# Fitting a helical minibinder to Auxin-binding protein 1

How does a helix grip a surface where oily side chains lie among charges and exposed backbone? This site on bacterial Auxin-binding protein 1, made largely of loops and strands, poses that problem. A binder has to cover nonpolar patches without leaving polar groups cut off from both water and hydrogen-bond partners.

Target sequence: MTVLNIASIEKLSLPGLAHQTLAGPRDGLRSVEVWMQTIAPGAQTPRHRHACEEVIVVLRGSGTCEIDGEVLAFGPGSTIILPASVPHQIANTGADELHVIAALGAAPVTVETPAGERIELPWDQHRFSGQVAAG

Starting minibinder, 73 residues: SKLKRPYTPEDQELNLYLTYQIFFLMQEIRKYMPGDPLGERALAKMERLMEMLKNKDDPEEVKREFKEVKKEL

Modelled complex:
């Protein structure tokens, strides 16, 4: 049983996006990951898909989600529901930082382009070791 | 660092893809090849490629150069 403070969790910064894995395979999870991301104004995720379901809760900011070619707007308090394997892209179309928490129904999460090519994410936890160092 | 043709939505998509892939490989090199001369040369090249992507230079040129960097490793 583990309780973590978000402030103590490693934050990875890319141009326009910062990521934290709040919980995942390195914490012993095998069926769910939880992510926190901040997305700068005018920035967006790559268009991608994954075999798990995803739910994104918008804590602050506004933007659009492209889901299988359809563009839907969201704002604070929105819940974005993404069925398994559906291509999607999140864009911050607002003037403020976009803050989201996402739950993903797999651990580890594997992400692909819409054409099915693997995308290596800098925060991937594909080497699930449980209690043993993987290297 | 100005592209001599209009920057298209397709260029932006490739830019995002390359940004993630290059950043990932740079992290792997730093983790598994600290102090290795091949790793250090590759990092320097990839830092330049990341700057090109930030400046919205031609992402197809970045793609070609990234492929060459990967072959050296």
């Amino acid at each position: 049983m583990t309780v973590l403070n978000i402030a103590s969790i490693e934050k990875l910064s890319l141009p326009g996006l910062a990521h934290q894995t709040l919980a995942g395979p390195r914490d012993g999870l095998r069926s769910v990951e939880v992510w926190m991301q901040t997305i700068a104004p005018g920035a967006q995720t790559p268009r991608h898909r994954h075999a798990c379901e995803e739910v994104i809760v918008v804590l602050r900011g506004s933007g659009t989600c492209e889901i299988d070619g359809e563009v839907l707007a969201f704002g604070p308090g929105s819940t974005i529901i993404l069925p398994a394997s559906v291509p999607h892209q999140i864009a911050n179309t607002g003037a403020d930082e976009l803050h989201v928490i996402a739950a993903l129904g797999a651990a580890p999460v594997t992400v692909e382009t819409p054409a099915g090519e693997r995308i290596e994410l800098p925060w991937d936890q594909h080497r699930f070791s449980g209690q043993v160092a993987a290297g | 660092s100005k592209l001599k043709r209009p920057y298209t939505p397709e260029d932006q998509e490739l830019n995002l893809y390359l940004t993630y892939q290059i950043f990932f490989l740079m992290q792997e090199i730093r983790k598994y090849m600290p102090g290795d001369p091949l790793g250090e040369r590759a990092l320097a090249k990839m830092e330049r490629l990341m700057e090109m992507l930030k400046n919205k230079d031609d992402p197809e040129e970045v793609k070609r150069e990234f492929k060459e960097v990967k072959k050296e490793l």

All structures and binding effects here are computed, not measured. Each variant is compared with the working design, the best so far, and its mutations carry forward only if it ranks higher. Residues belong to the binder unless identified as the target's.

## Variant 1: F23H and Y32Q

Q: In the first helix, F23 rests against target L14 and P122, while Y32 has no lasting contact. What happens with histidine and glutamine in their places?

A: The variant ranks lower than the start, and no reliable binding arrangement emerges. Histidine may be too polar for that leucine and proline, though Y32Q could also contribute.

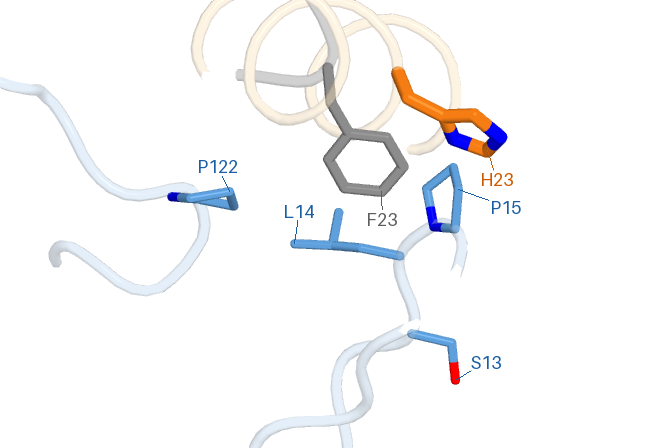
F23H near target L14, P15 and P122, with the old side chain gray, the new one orange and target residues blue. These views use one predicted model apiece and draw its polar contacts as dashes; only those that persist from model to model count as bonds in the text.

## Variant 2: Y20L and F24K

Q: Y20 lies against target L14, P46, L121 and W123, and F24 touches target E120. How do leucine and lysine compare with these rings?

A: The pair is predicted to weaken binding. The binder's placement becomes uncertain, so there is no evidence that lysine pairs with the glutamate. Lost aromatic surface is a plausible cause.

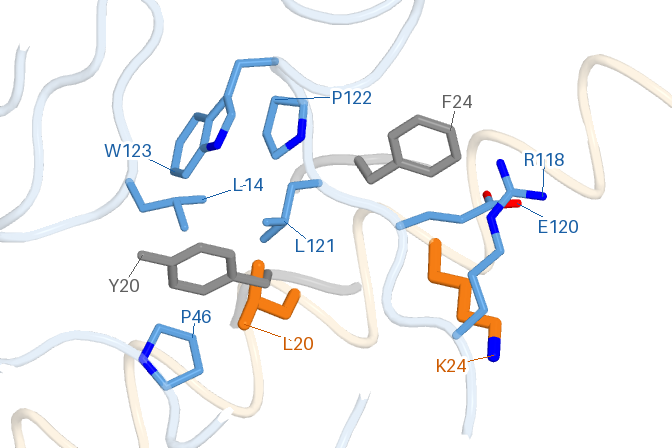
Y20L and F24K beside target L14, P46, E120, L121 and W123.

## Variant 3: L16M, Y17L and Y20Q

Q: L16 meets target Q44 and P46, Y17 meets target T113 and I119, and Y20 covers the nonpolar patch around target L14. What if they become methionine, leucine and glutamine?

A: The calculation disfavors this variant, so the start remains the working design. No dependable complex forms in the model, perhaps because removing both tyrosines sacrifices too much packing.

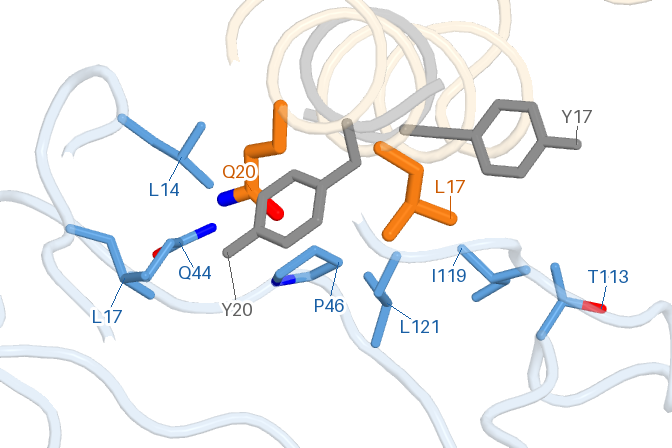
Y20Q and Y17L with target L14, P46, T113, I119 and L121.

## Variant 4: E13D, Y20H and Q27K

Q: E13 forms a salt bridge with target R47, Y20 occupies its nonpolar patch, and Q27 touches target P122. What comes of a shorter acid, a smaller ring and a lysine?

A: This variant ranks far higher and becomes the working design.

The binder shifts. D13 keeps the salt bridge, touches target P46 and hydrogen-bonds to the backbone of target R47. H20 sits against target L14 and L17 and bonds to the backbone of target P15, while K27 bonds to that of target S13. F23 leaves target P122, F24 trades target E120 for L12 and Q125, and E28 bonds to the backbone of target R127.

Hydrogen bonds are directional, so these may define the fit more precisely, but no single mutation can take the credit.

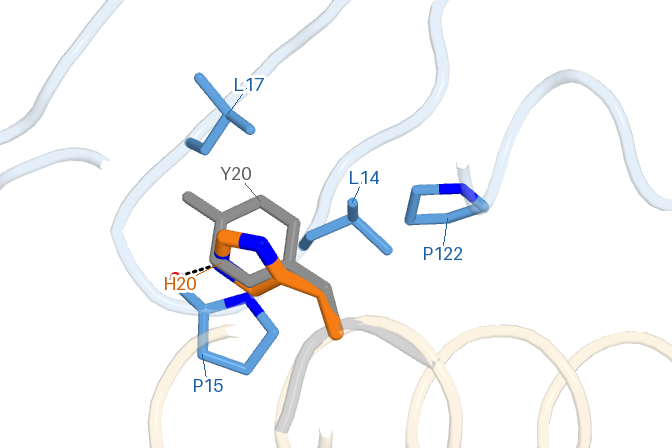
Y20H near target L14, P15 and L17, with the old binder superimposed on the new arrangement.

## Variant 5: H20Q and F24Y

Q: H20 bridges target L14, L17 and the P15 backbone, and F24 contacts target L12 and Q125. How do glutamine and tyrosine fare here?

A: They rank lower. The binder moves, leaving Q20 with only target L14 and Y24 against target L12 and P122. E28 loses its backbone bond, and I29 and Y32 part from target F128. Glutamine may be unable to reproduce histidine's combination of a flat face and a well-aimed hydrogen bond.

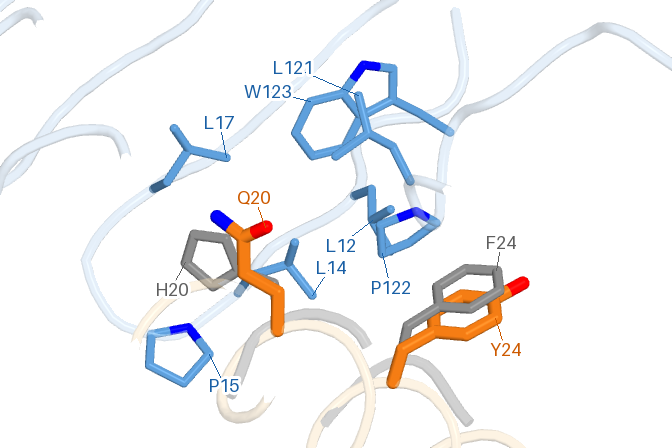
H20Q and F24Y among target L12, L14, P15, L17 and P122.

## Variant 6: Q12S and M33G

Q: Q12 grazes target Q44, and M33, in the loop after the first helix, leans on target F128. What does trimming them to serine and glycine do?

A: Predicted binding weakens sharply, with no well-defined complex. Glycine removes the side chain that covers the target's ring and may also loosen the loop.

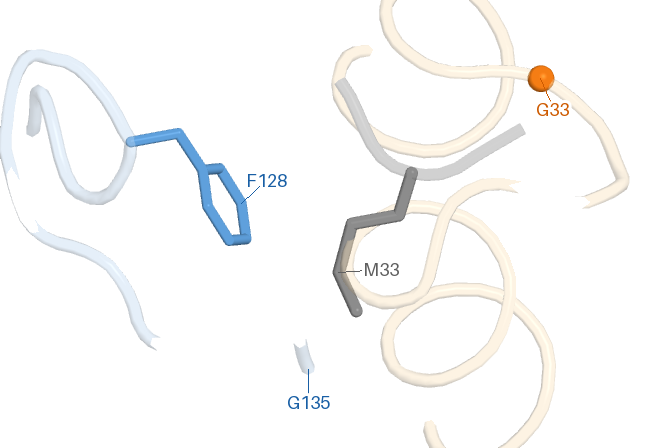
M33G near target F128, with the variant overlaid on the working design.

## Variant 7: L16H, D36N and L38F

Q: L16 contacts target Q44 and P46, while loop residue D36 and second-helix L38 have no regular target partner. What follows from histidine, asparagine and phenylalanine at these positions?

A: The variant ranks far lower and cannot be placed reliably. Histidine may suit the proline surface poorly, or the bulkier F38 may disturb the binder's own fold.

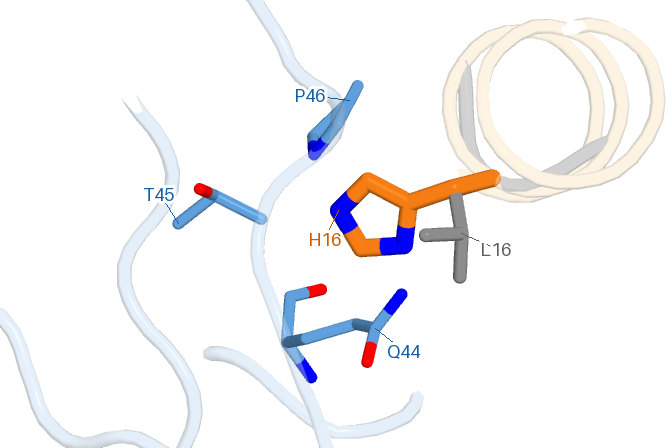
L16H beside target Q44, T45 and P46, overlaid on the working design.

## Variant 8: F24Y and K70W

Q: F24 touches target L12 and Q125, and K70, in the third helix, has a backbone hydrogen bond with target R127. What is the effect of tyrosine and tryptophan?

A: The calculation strongly disfavors them, and the binding geometry is unresolved. Replacing a flexible, charged lysine with a bulky ring could be costly, but its effect cannot be separated from that of F24Y.

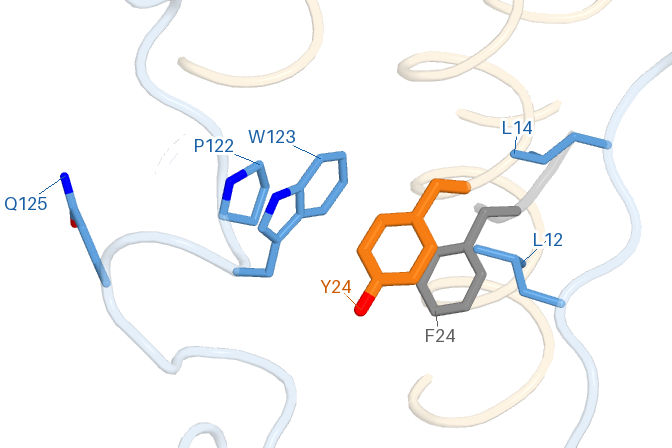
F24Y with target L12, L14, P122 and Q125.

## Variant 9: D13L, F23W and Y32F

Q: D13 pairs with target R47, F23 covers target L14 and P15, and Y32 meets target F128. How does a more hydrophobic set of leucine, tryptophan and phenylalanine rank?

A: Far below the working design, with no trustworthy placement. Leucine can supply neither aspartate's charge nor its side-chain hydrogen bonds, a likely cost, and tryptophan may add crowding.

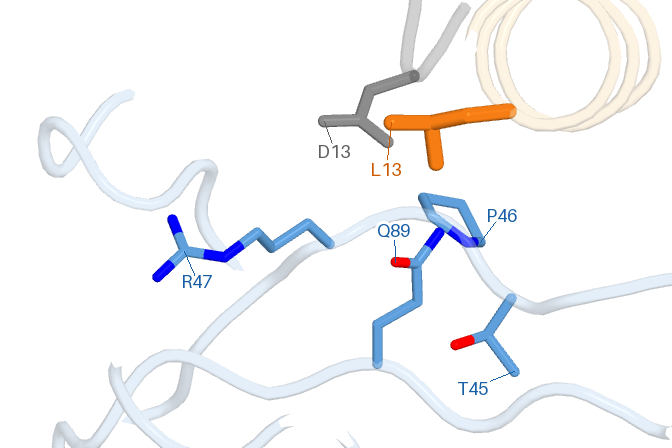
D13L beside target P46, R47 and Q89.

## Variant 10: L25G, E28D and D36A

Q: L25 and E28 both touch target F128, E28 also bonds to the target R127 backbone, and D36 makes no consistent contact. What if all three get shorter?

A: Binding is predicted to be much weaker, and the model settles on no clear arrangement. Glycine tends to destabilize helices, and aspartate may fall short of the partners glutamate reaches.

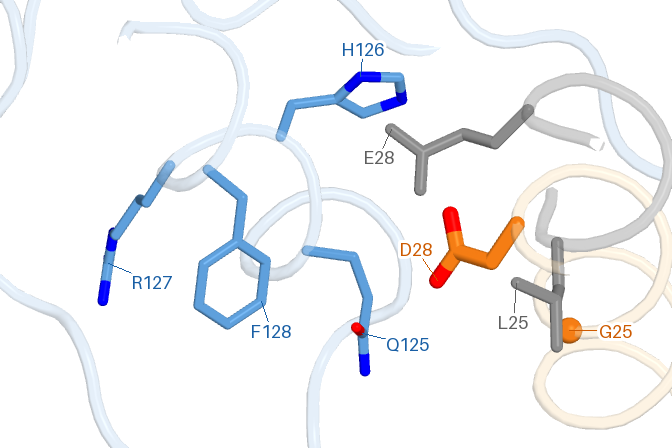
E28D and L25G near target H126, R127 and F128.

## Variant 11: L16I and K27Q

Q: L16 sits on target Q44 and P46, and K27 bonds to the target S13 backbone. What happens with isoleucine at 16 and the original glutamine at 27?

A: The calculation favors the pair, making this the working design. I16 keeps the same partners, Q27 has no persistent contact, and E28 loses its backbone bond, while D13 gains a hydrogen bond to target Q89. Isoleucine branches nearer the backbone and may seat the helix a little differently. The lost bonds appear dispensable in this setting.

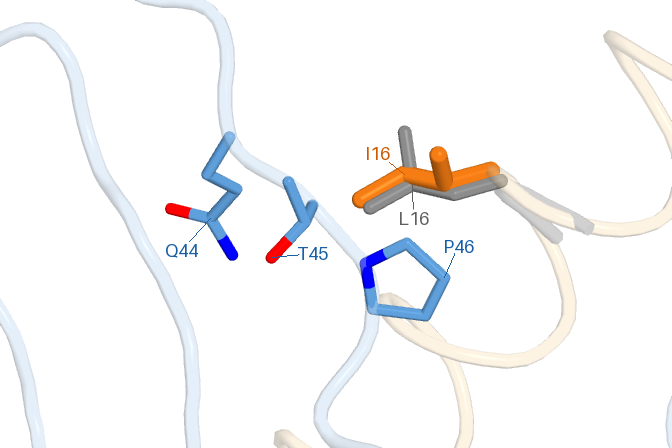
L16I against target Q44, T45 and P46.

## Variant 12: I16L and F24Y

Q: I16 contacts target Q44 and P46, and F24 now lies on target L12 and P122. How does a return to leucine fare alongside tyrosine at 24?

A: It ranks lower. Y24 touches target L12 and Q125 and bonds to the latter's backbone, and H20 gains target P122. However, L16 loses target Q44 and D13 loses target Q89, which may outweigh those gains.

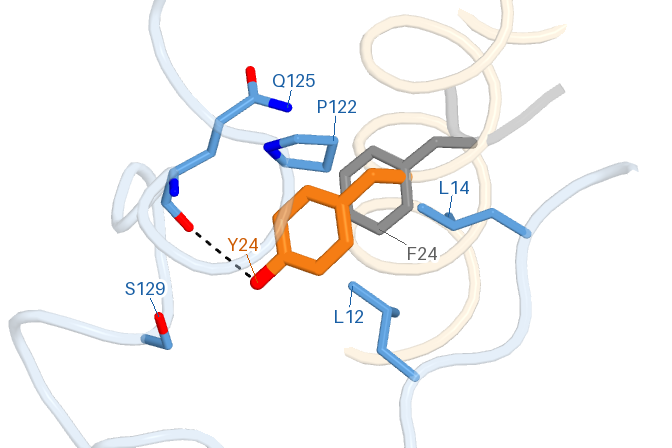
F24Y among target L12, P122, Q125 and S129.

## Variant 13: Y17I and F24Y

Q: Y17 touches target I119, and F24 touches target L12 and P122. What if tyrosine at 24 comes with isoleucine at 17?

A: This combination is predicted to strengthen binding and becomes the working design. I17 reaches target P46 as well as I119. Y24 retains the old ring's partners and adds target Q125, including a hydrogen bond to its backbone. Since F24Y also appears in lower-ranked variants, either its value depends on its neighbors or Y17I supplies the gain.

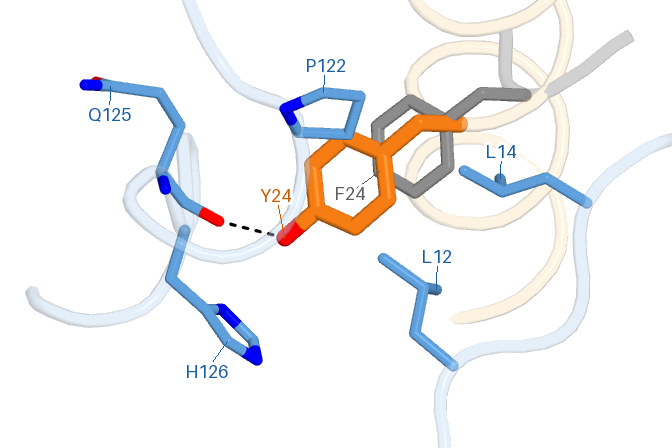
F24Y beside target L12, P122, Q125 and H126.

## Variant 14: Y24L, K63Y and L73V

Q: Y24 engages target L12, P122 and Q125, third-helix K63 forms a salt bridge with target E117, and terminal L73 brushes target R127. What do leucine, tyrosine and valine change?

A: The variant is disfavored. L24 loses target L12 and the backbone bond, Y63 finds no stable partner, and V73 still only skims target R127. H20 gains target P122, apparently too little to offset the missing ring and charge pair.

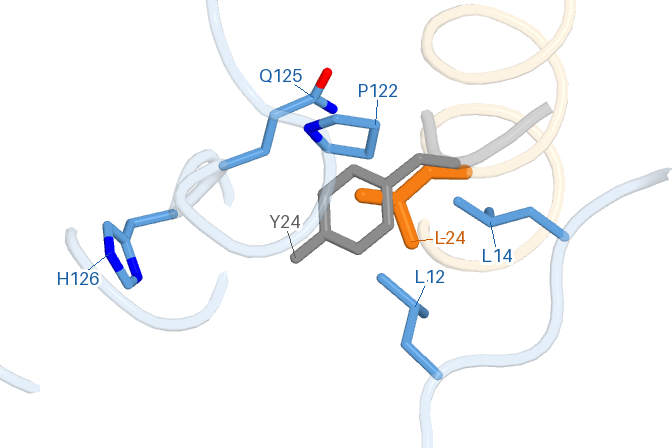
Y24L near target L12, P122 and Q125.

## Variant 15: D13F, H20L and I29A

Q: D13 bonds to target R47 and Q89, H20 bonds to the target P15 backbone, and I29 rests on target F128. How do phenylalanine, leucine and alanine compare?

A: They rank far lower, leaving the complex poorly defined. The probable explanation is that nonpolar side chains at 13 and 20 cannot make those bonds, while alanine offers the target's ring little surface.

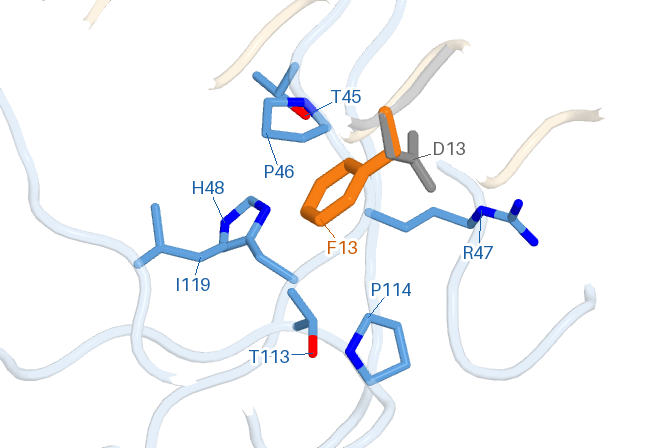
D13F near target P46, R47 and H48, overlaid on the working design.

## Variant 16: I17L, I29E and M33E

Q: I17 lies against target P46 and I119, while I29 and M33 contact target F128. What results from a leucine and two glutamates?

A: Expected binding falls steeply, and no convincing arrangement is found. Burying negative charges against a phenylalanine is probably costly, though I17L may play a part.

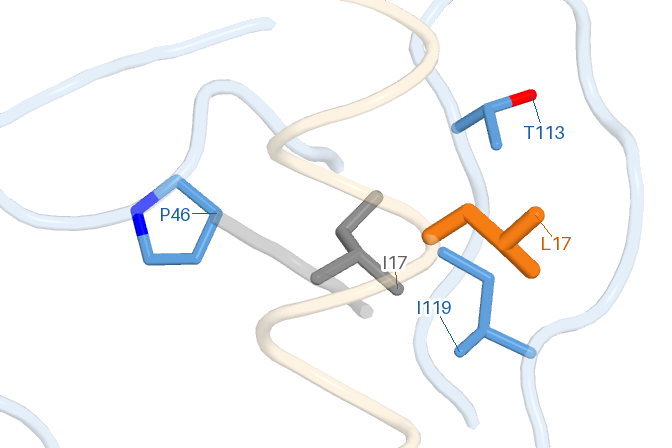
I17L with target P46, T113 and I119.

## The highest-ranked design

Variant 13 is the overall best. It ranks far above the start and has a confidently predicted interface. It carries E13D, L16I, Y17I, Y20H and F24Y, with position 27 back to glutamine.

Final sequence: SKLKRPYTPEDQDLNIILTHQIFYLMQEIRKYMPGDPLGERALAKMERLMEMLKNKDDPEEVKREFKEVKKEL

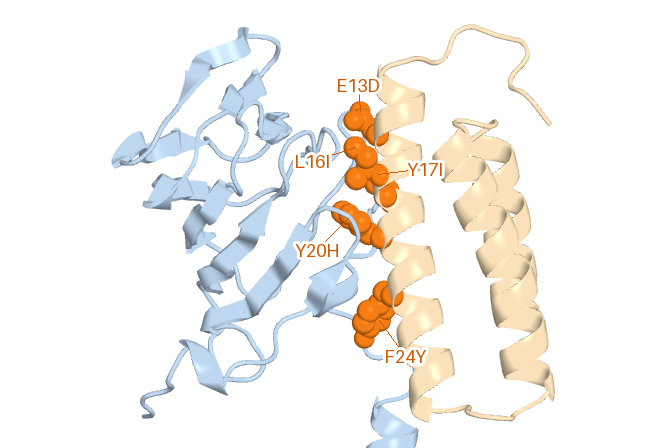
The final complex, with the target pale blue, the binder pale orange and side chains that differ from the start as orange spheres.

## What this target wants

The predictions favor an interface carried mainly by the first helix, with polar anchors set among nonpolar side chains. Every variant changes several residues, so the preference at any one position is an inference.

At one end, they favor a short acid, D13, for target R47 and Q89, with E10 also pairing with that arginine. Branched, nonpolar I16 and I17 cover target P46 and its surroundings.

In the middle, they favor rings. H20 combines leucine packing with a bond to the target P15 backbone, F23 covers target L14 and P15, and Y24 spans target L12, P122 and Q125. Nearby, T19 touches target P15 and Q21 bonds to the target E120 backbone.

At the far end, they favor a mostly hydrophobic cradle for target F128, built from L25, E28, I29, Y32 and M33. From the third helix, positively charged K63 meets target E117.

The combinations to avoid, by these calculations, make 13 or 20 purely nonpolar, strip out the central rings, or put glycine, alanine or extra negative charge around target F128.